# Binder Design Against a HicA Family Toxin: Edits at the Interface, One Mutant at a Time

The target is a HicA family toxin from a bacterial type II toxin-antitoxin system.

Target sequence: MAEGDTDLLELMRRTRRGWGQSDFDRLYRSFGFREITRPRAPHRVYVHPEFTELRATVGWHRALAKGYATTAVRLIDTLLSRQAEQEREEEKGDST

Starting binder sequence: GNYGYSKVELSDEQSVTLVNVIPELDFKIMYAEKNADDPKMAKLLKKYQKLNKKVDKLLHKKDVGEADLKKYEIYVKRFKALQ

Predicted starting complex, target first:
């Protein structure tokens, strides 16, 4: 199992435009985010179930502004850093 | 097309700034909707929705001119005032 769609993540690092809502949906879900979009929401809303301060929104556009790709990359990189730190804490025997 | 402004875009950081405003407003909209019985929350909900739509429109504008750059500054200030 892939830990996330790292190929899509790397493509978004290289190319900021041309991505739509479905691309970000695939990206965020592949890294474990859960969509919590409610009726009448102006955007799709995603939250990571373990690191709930990590949240993202995605417009309903088929072609989203370039800042969405940059933001997604930064958010996923933050997630990966948090996961690595948590894994290191567990290897130190912090959990009993 | 705008004369003299057709090649101007929001910078990468301006685009990221506005993209980061959107989830803050979306979250506030969600909370205000849950508490819409409160007249203060109903007022805030309308302000949040209005700004959110304006930010979304600016983010996706193909040709950004001087007036749009002024809108960028206004929307960022307005967001900070709504914090």
């Amino acid at each position: 199992m892939a830990e996330g769609d790292t190929d899509l993540l790397e493509l978004m690092r290289r190319t900021r435009r041309g991505w739509g809502q479905s691309d970000f949906d695939r990206l965020y879900r592949s890294f474990g985010f859960r969509e919590i979009t409610r009726p009448r929401a102006p955007h799709r809303v995603y939250v990571h179930p373990e690191f709930t301060e990590l949240r993202a929104t995605v417009g309903w556009h088929r072609a989203l502004a370039k800042g969405y790709a940059t933001t997604a990359v930064r958010l996923i990189d933050t997630l990966l850093s948090r996961q690595a730190e948590q894994e290191r804490e567990e290897e130190k025997g912090d959990s009993t | 097309g705008n004369y003299g402004y057709s090649k101007v875009e929001l910078s990468d950081e301006q685009s990221v700034t506005l993209v980061n405003v959107i989830p803050e407003l979306d979250f506030k909209i969600m909370y205000a909707e849950k508490n819409a019985d409160d007249p203060k929350m109903a007022k805030l909900l309308k302000k949040y929705q209005k700004l959110n739509k304006k930010v979304d429109k600016l983010l996706h504008k193909k040709d950004v001119g001087e007036a749009d750059l002024k809108k960028y500054e206004i929307y960022v200030k307005r967001f900070k005032a709504l914090q």

Every structure and every effect on binding described here was computed by a structure prediction model that scores the interface; none was measured.

## I to L at position 22, L to I at position 59

The first mutant, built on the starting design as the reference, combined I to L at position 22 with L to I at position 59, and the pair is predicted to be neutral. Position 22 is in the binder's helix 1, where I22 lay against the target's H43; L22 reached T57 as well. In helix 2, L59 had rested on the target's A65 and Y68, which I59 only grazed. The binder's H60 also lost a hydrogen bond to the backbone of A65. Leucine and isoleucine are equally greasy and equal in size, so small gains and losses probably offset each other. Neither edit was kept.

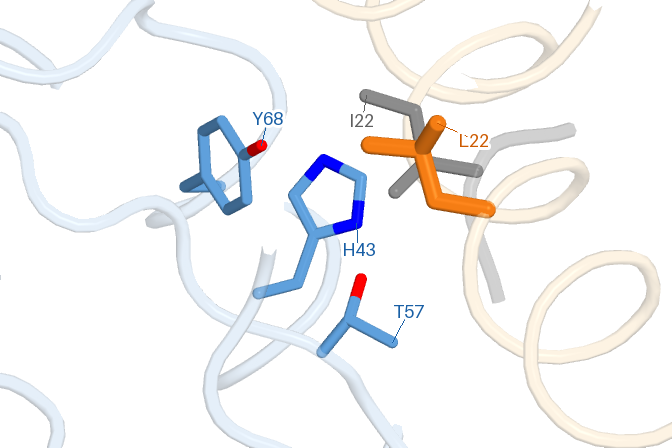
Close-up of I to L at position 22, with the old side chain in gray, the new one in orange and the target's H43, T57 and Y68 in blue. Here and below, any dashes link polar atoms that lie close in one sampled model; the text follows the consensus of the predictions, so the two can differ.

## N to E at position 20, K to E at position 34

The next mutant carried N to E at position 20 and K to E at position 34, both in helix 1. It is predicted to bind better than the reference. N20 had made only light contact with the target's T71; E20 touched R74 lightly too. K34 had met nothing on the target consistently, whereas E34 came into slight contact with R38. Elsewhere, the binder's D26 gained a hydrogen bond to T57. The likely reason is charge, since each new acid sits near a target arginine, but the two edits were not separated. Both were carried forward into the new reference.

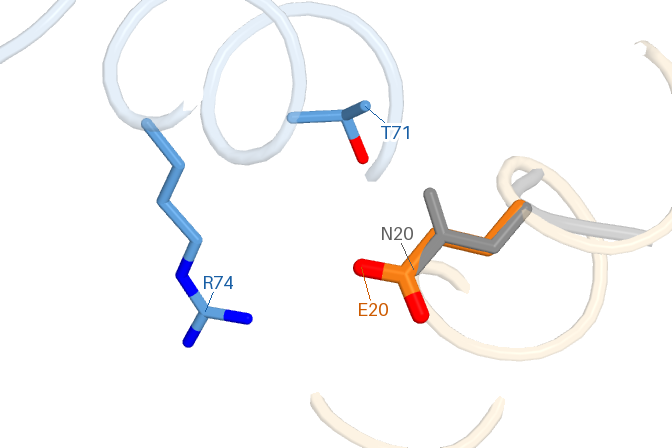
Close-up of N to E at position 20, with the target's T71 and R74.

## S to T at position 11, V to M at position 21, F to V at position 27

Three edits came together here: S to T at position 11, V to M at position 21 and F to V at position 27. The mutant is inferior to the reference by the score. F27, in helix 1, had lain across the target's I36, V45, V47 and R55, and V27 kept only a faint contact with R55. Position 21 had no lasting contact before or after, and position 11, in the loop ahead of helix 1, grazed K66 in both versions. Valine is much smaller than phenylalanine and probably left part of this greasy patch uncovered, though the trio was tested only as a set. The reference stayed as it was.

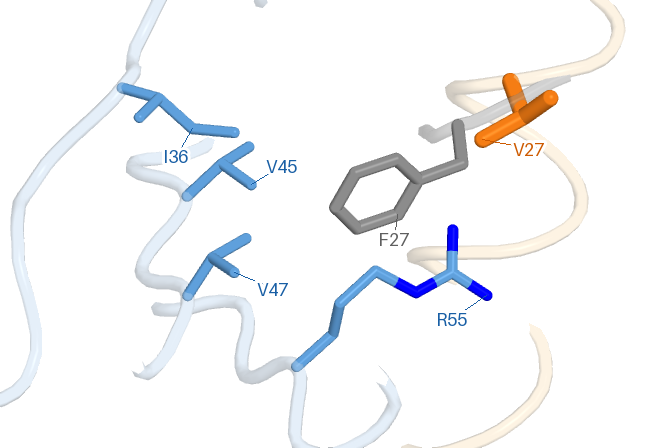
Close-up of F to V at position 27, with the target's I36, V45, V47 and R55.

## S to T at position 11, V to A at position 16

This mutant paired S to T at position 11 with V to A at position 16, and the predicted effect is negative. Little changed at the interface. T11 touched the target's K66 as lightly as S11 had, and A16, in helix 1, still rested on T70 as V16 did. The listed contacts therefore do not explain the result. Neither edit was adopted.

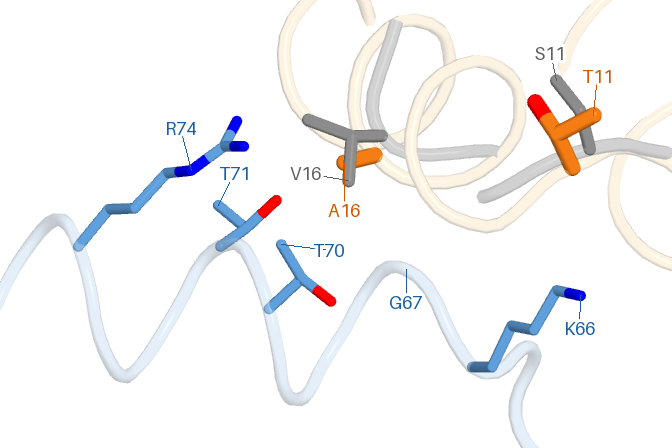
Close-up of V to A at position 16 and S to T at position 11, with the target's K66, G67, T70, T71 and R74.

## S to D at position 11, E to D at position 33

With S to D at position 11 and E to D at position 33, the mutant comes out behind the reference in the prediction. D11 made the same slight contact with the target's K66 as S11, despite its new negative charge. In helix 1, E33 had formed a salt bridge with R38; D33 formed one with R40 instead. Aspartate carries the same charge on a shorter side chain, so the loss may reflect reach rather than charge. Both positions kept their reference residues.

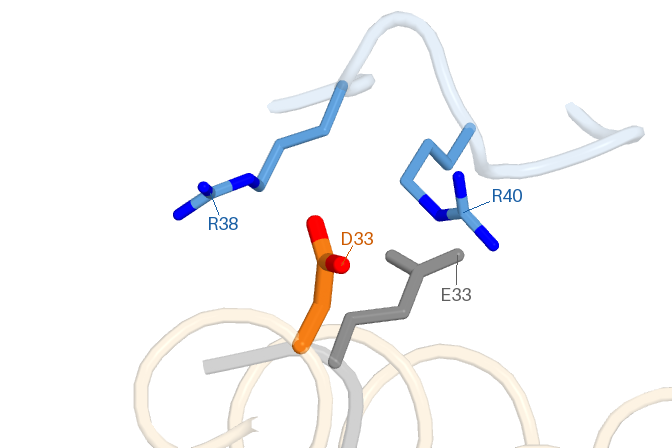
Close-up of E to D at position 33, with the target's R38 and R40.

## I to Y at position 22, E to Q at position 34

I to Y at position 22 was joined by E to Q at position 34, and the mutant scored about level with the reference. Y22 covered more of the target than I22, touching T57 and Y68 as well as H43. Q34 grazed R38 just as E34 had. Against that, the binder's D26 lost its hydrogen bond to T57, and F27 let go of I36 and V45. The larger aromatic ring probably gained surface at one spot while contacts loosened at others. The edits were set aside.

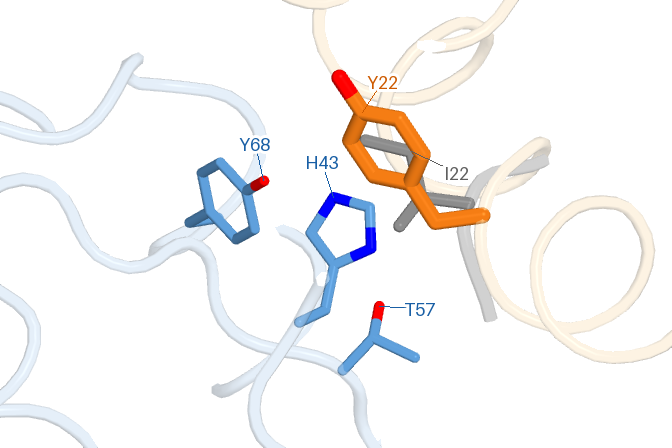
Close-up of I to Y at position 22, with the target's H43, T57 and Y68.

## I to Y at position 22, H to M at position 60

Here I to Y at position 22 appeared again, now with H to M at position 60. The mutant is predicted to be strongly deleterious. Y22 made the same broad contacts as before, with H43, T57 and Y68. In helix 2, H60 had touched the target's H61, L64 and A65 and hydrogen-bonded to the backbone of A65; M60 kept only H61. The binder's S15 also lost its contact with K66, and D26 its hydrogen bond to T57. Because the same tyrosine was neutral in the previous mutant, suspicion falls on M60, whose nonpolar side chain replaces a polar one. The pairing leaves some doubt, and the reference was unchanged.

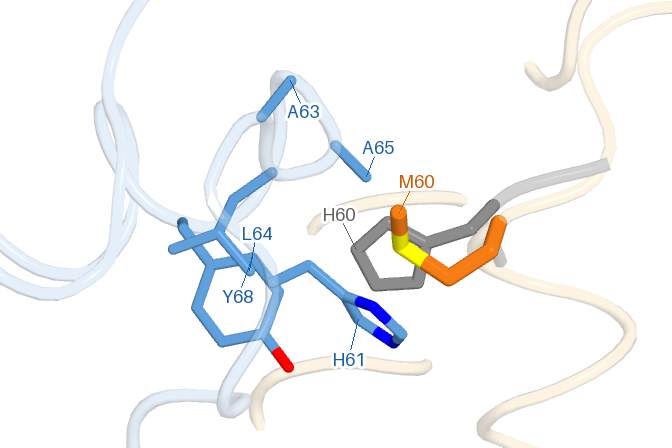
Close-up of H to M at position 60, with the target's H61, A63, L64, A65 and Y68.

## M to T at position 30, E to D at position 33, E to S at position 34

This mutant changed three nearby residues of helix 1: M to T at position 30, E to D at position 33 and E to S at position 34. It is predicted to bind far worse. In the reference, all three side chains met the target's R38: M30 lay against it, E33 held it in a salt bridge and E34 touched it lightly. The model could not place the mutant with confidence, so its new contacts cannot be read. The edits removed bulk and one negative charge from the surroundings of an arginine, which plausibly hurt, but no single edit can be blamed. None was retained.

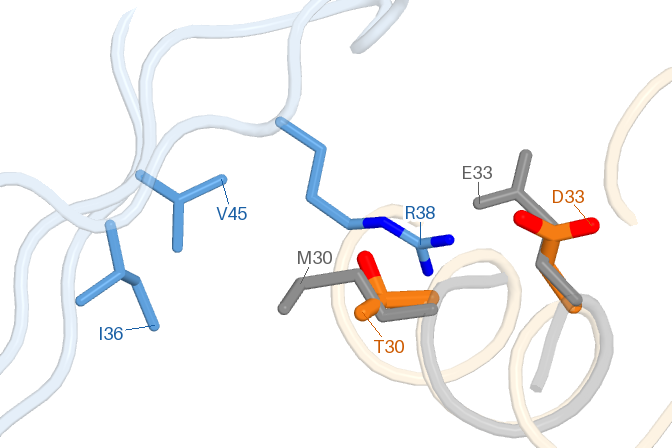
M to T at position 30 and E to D at position 33, laid onto the earlier design's pose, with the target's I36, R38 and V45.

## S to T at position 11, V to A at position 16, P to I at position 23

S to T at position 11 and V to A at position 16 returned, this time with P to I at position 23. The mutant is superior to the reference by a large margin in the score. T11 and A16 made the same contacts as before, with K66 and T70. In helix 1, P23 had touched only the target's T57, while I23 covered A56 too. The binder's E13 gained a salt bridge with R74 and D56 a hydrogen bond to H43, although F27 lost I36. The first two edits alone had been deleterious, so adding I23 made the difference in their company. Proline fits poorly within a helix, which may be part of the reason. All three edits joined the reference.

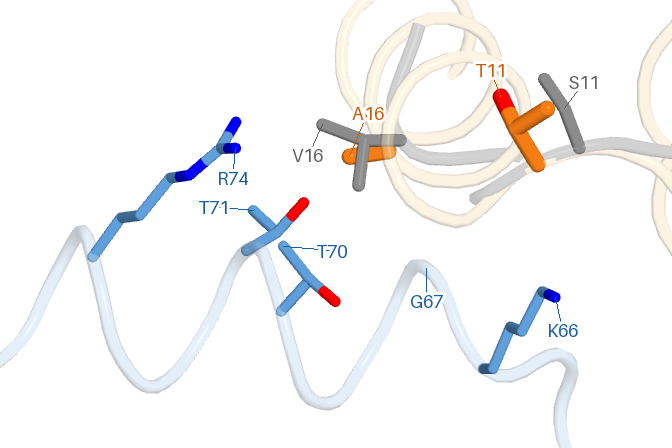
Close-up of V to A at position 16 and S to T at position 11, with the target's K66, G67, T70, T71 and R74.

## E to I at position 13, V to Y at position 19

Against the new reference, a mutant with E to I at position 13 and V to Y at position 19 comes out far behind in the prediction. Both residues belong to helix 1. E13 had formed a salt bridge with the target's R74, and I13 met nothing steadily. Y19 kept V19's contacts with G67, Y68 and T71, and added T57, including a hydrogen bond to its backbone. The binder's E20 gained contact with T71, but I23 lost T57. The missing charge opposite R74 is a reasonable suspect, and the extra contacts of Y19 did not compensate. Neither edit survived.

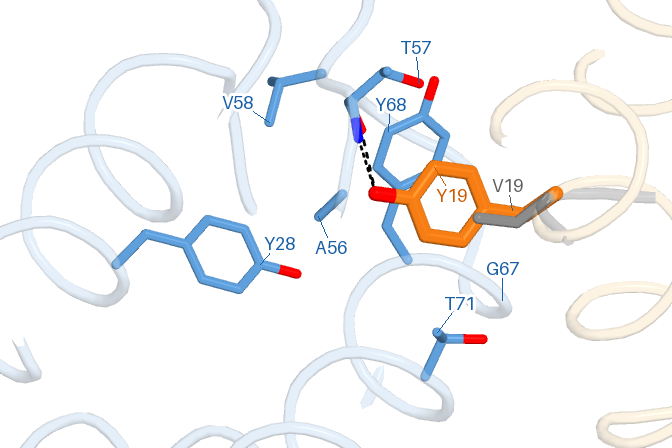
Close-up of V to Y at position 19, with the target's Y28, A56, T57, V58, G67, Y68 and T71.

## Y to G at position 3, E to N at position 20

Y to G at position 3 and E to N at position 20 made up the next mutant, for which the predicted effect is neutral. Position 3, in the loop near the binder's start, had no lasting contact with the target in either form. E20 and N20 both touched T71 only lightly. An acid that merely grazes its neighbor probably contributes little, so losing its charge here cost nothing visible. The reference kept Y3 and E20.

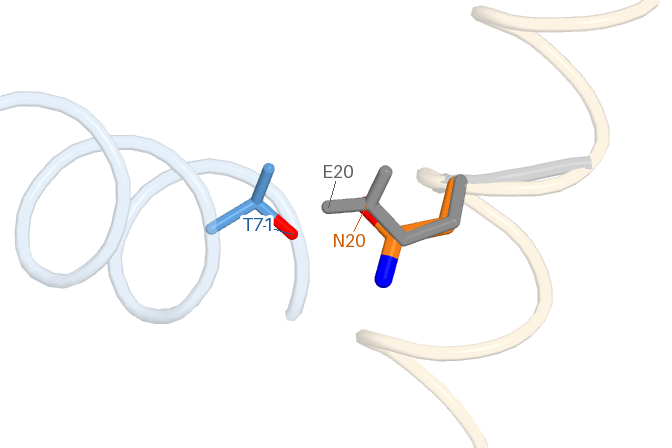
Close-up of E to N at position 20, with the target's T71.

## I to V at position 23, E to L at position 24

In this mutant, I to V at position 23 sat beside E to L at position 24, and the two together are predicted to be neutral. V23 held on to the target's A56 and T57 and also touched R55. E24 had formed a salt bridge with R55, which L24 only brushed. The binder's F27 regained I36. Valine is still a greasy, branched side chain, which may be why position 23 accepted it; the lost salt bridge was either minor or offset. Neither edit was carried forward.

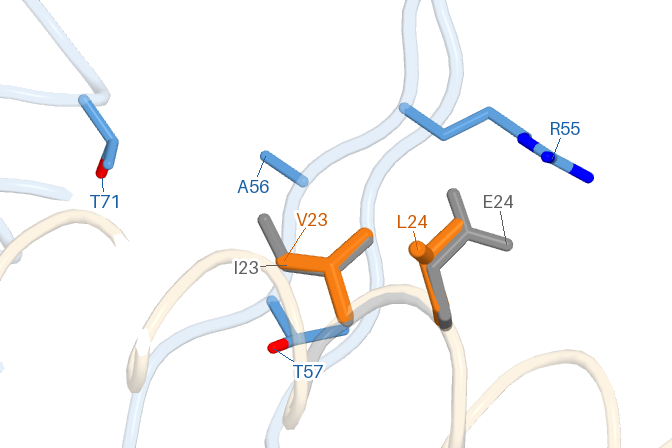
Close-up of I to V at position 23 and E to L at position 24, with the target's R55, A56, T57 and T71.

## I to L at position 23, D to Q at position 26, M to W at position 30

Three helix 1 edits were combined: I to L at position 23, D to Q at position 26 and M to W at position 30. By the score, the mutant neither gained nor lost appreciably. L23 covered R55, A56 and T57. D26 had hydrogen-bonded to H43 and T57; Q26 bonded instead to the backbone of H43 and touched V45. W30 stayed on R38 but gave up M30's contact with V45 and its backbone hydrogen bond to R38. Each replacement broadly kept the character of the original, greasy for greasy and polar for polar, which fits an even result. The reference remained in place.

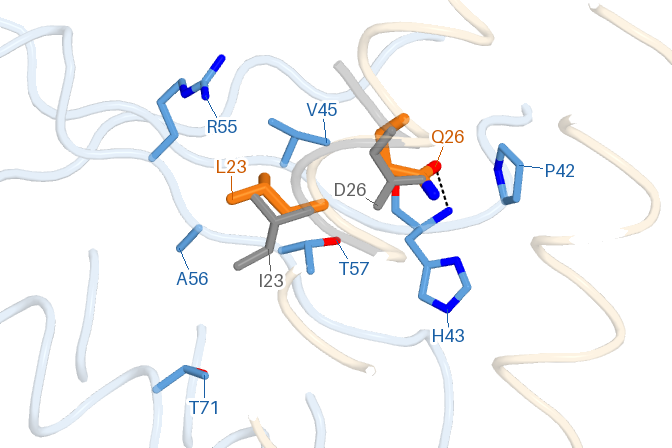
Close-up of D to Q at position 26 and I to L at position 23, with the target's P42, H43, V45, R55, A56, T57 and T71.

## S to V at position 15, D to N at position 26, N to L at position 52

S to V at position 15, D to N at position 26 and N to L at position 52 gave a mutant that is predicted to be markedly deleterious. In helix 1, S15 had touched the target's K66 and hydrogen-bonded to the backbone of G67; V15 kept only the first. N26 held H43 but lost the hydrogen bond to T57. L52, in helix 2, settled more firmly on P42 and H43. Nearby, the binder's E9 lost its salt bridges with R17 and K66, and L10 its backbone hydrogen bond to K66. Valine's side chain cannot hydrogen-bond, a likely contributor, though three edits share the result. All were dropped.

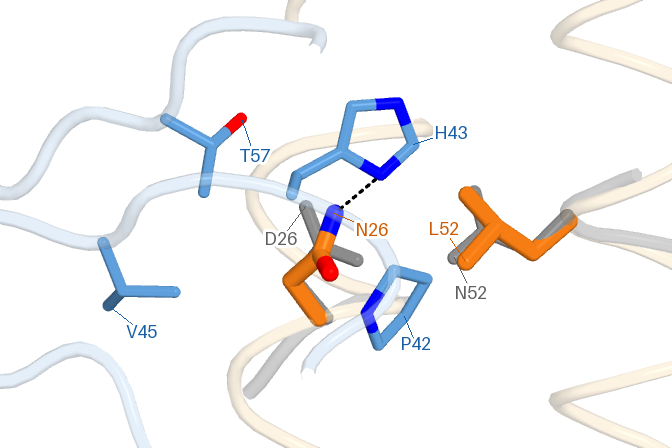
Close-up of D to N at position 26 and N to L at position 52, with the target's P42, H43, V45 and T57.

## H to N at position 60, K to E at position 80

With H to N at position 60 and K to E at position 80, the mutant is predicted to bind about as well as the reference. N60 only skimmed the target's H61 and A65, losing H60's contact with L64 and its hydrogen bond to the backbone of A65. Position 80, in helix 3, had no steady contact in either form. The binder's F27 gained I36, which may have made up some ground. Asparagine is at least polar, like histidine and unlike methionine, which may be why it was tolerated. H60 and K80 stayed.

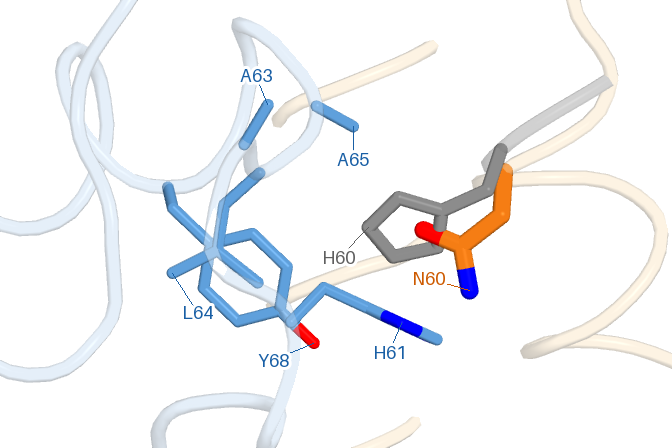
Close-up of H to N at position 60, with the target's H61, A63, L64, A65 and Y68.

## S to E at position 15, V to A at position 19, E to R at position 24

The mutant with S to E at position 15, V to A at position 19 and E to R at position 24 is far inferior to the reference by the score. E15 preserved both of S15's interactions, with K66 and the backbone of G67. A19 kept T71 but lost G67 and Y68. R24 had no steady contact, where E24 had formed a salt bridge with the target's R55. E9 and L10 again lost their bonds to R17 and K66. One probable factor is charge, because R24 places a positive group near a positive R55; the trio does not show how much each edit cost. The reference was left alone.

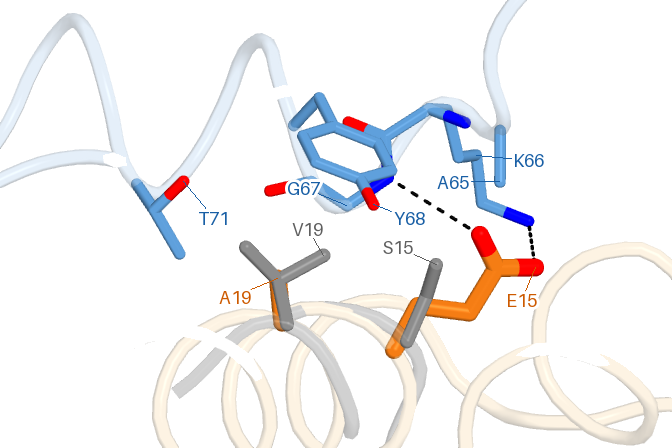
Close-up of S to E at position 15 and V to A at position 19, with the target's A65, K66, G67, Y68 and T71.

## A to V at position 16, I to P at position 23, D to K at position 37

A to V at position 16 and I to P at position 23 restored two residues of the starting design, alongside D to K at position 37. The predicted effect is strongly negative. V16 rested on the target's T70 just as A16 did, and position 37, in the loop after helix 1, had no lasting contact either way. P23 lost A56 and kept only T57. The binder's E13 lost its salt bridge with R74, and D56 exchanged H43 for H61 as its hydrogen-bonding partner. The return of proline inside a helix is the most plausible cause, consistent with the gain seen when I23 arrived. The edits were not kept.

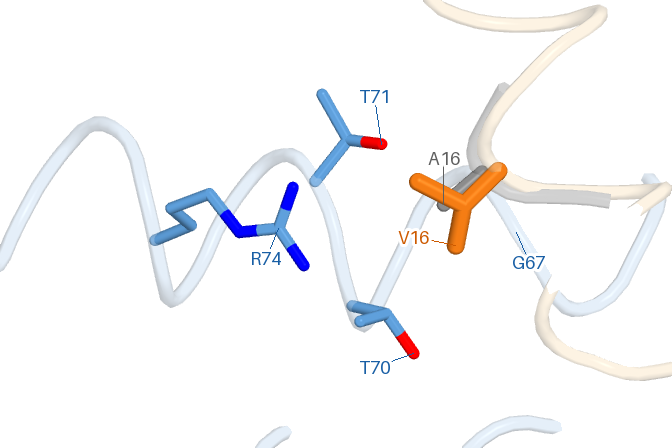
Close-up of A to V at position 16, with the target's G67, T70, T71 and R74.

## The best design

The best design overall is the reference that took in T11, A16 and I23 on top of E20 and E34. It is predicted to be far superior to the starting design, with a confidently modelled interface.

Final binder sequence: GNYGYSKVELTDEQSATLVEVIIELDFKIMYAEENADDPKMAKLLKKYQKLNKKVDKLLHKKDVGEADLKKYEIYVKRFKALQ

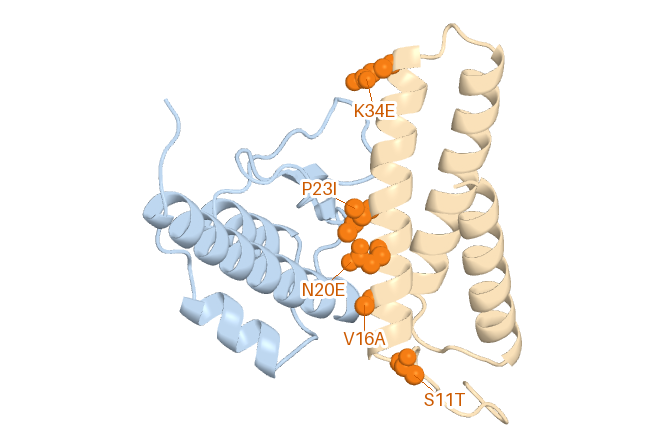
The whole final complex, with the target in pale blue, the binder in pale orange and the side chains that differ from the start as orange spheres.

## What this target wants from a binder

The predictions favor a helix that offers the target a greasy stripe flanked by acids. At position 23, facing A56 and T57, they favor a branched, greasy side chain: I served best, V and L were accepted in combinations, and P was costly. Position 27 seems to want the bulk of F against V45, V47 and R55. Position 19 suits V, since both Y and A appeared in much weaker mutants. Position 22 is more forgiving, with I, L and Y all usable against H43.

Around this stripe, the target's R17, R38, R55, K66 and R74 call for negative charge. E13 and E33 look worth keeping, and D was a poor substitute for E at position 33. E24 could become L without visible cost, but R there belonged to a failing set. The acids at positions 20 and 34 arrived with a gain, yet each could be neutralized later, in combination, without a clear loss.

Polar contacts matter too. S15, bonded to the backbone of G67, is best left alone, and position 60 favors H, tolerates N and probably not M. What to avoid, then, is proline within helix 1, positive charge facing the target's arginines, and greasy side chains where a polar one is hydrogen-bonded. Most of these lessons come from edits made together, so they are safest as starting points for single-edit tests.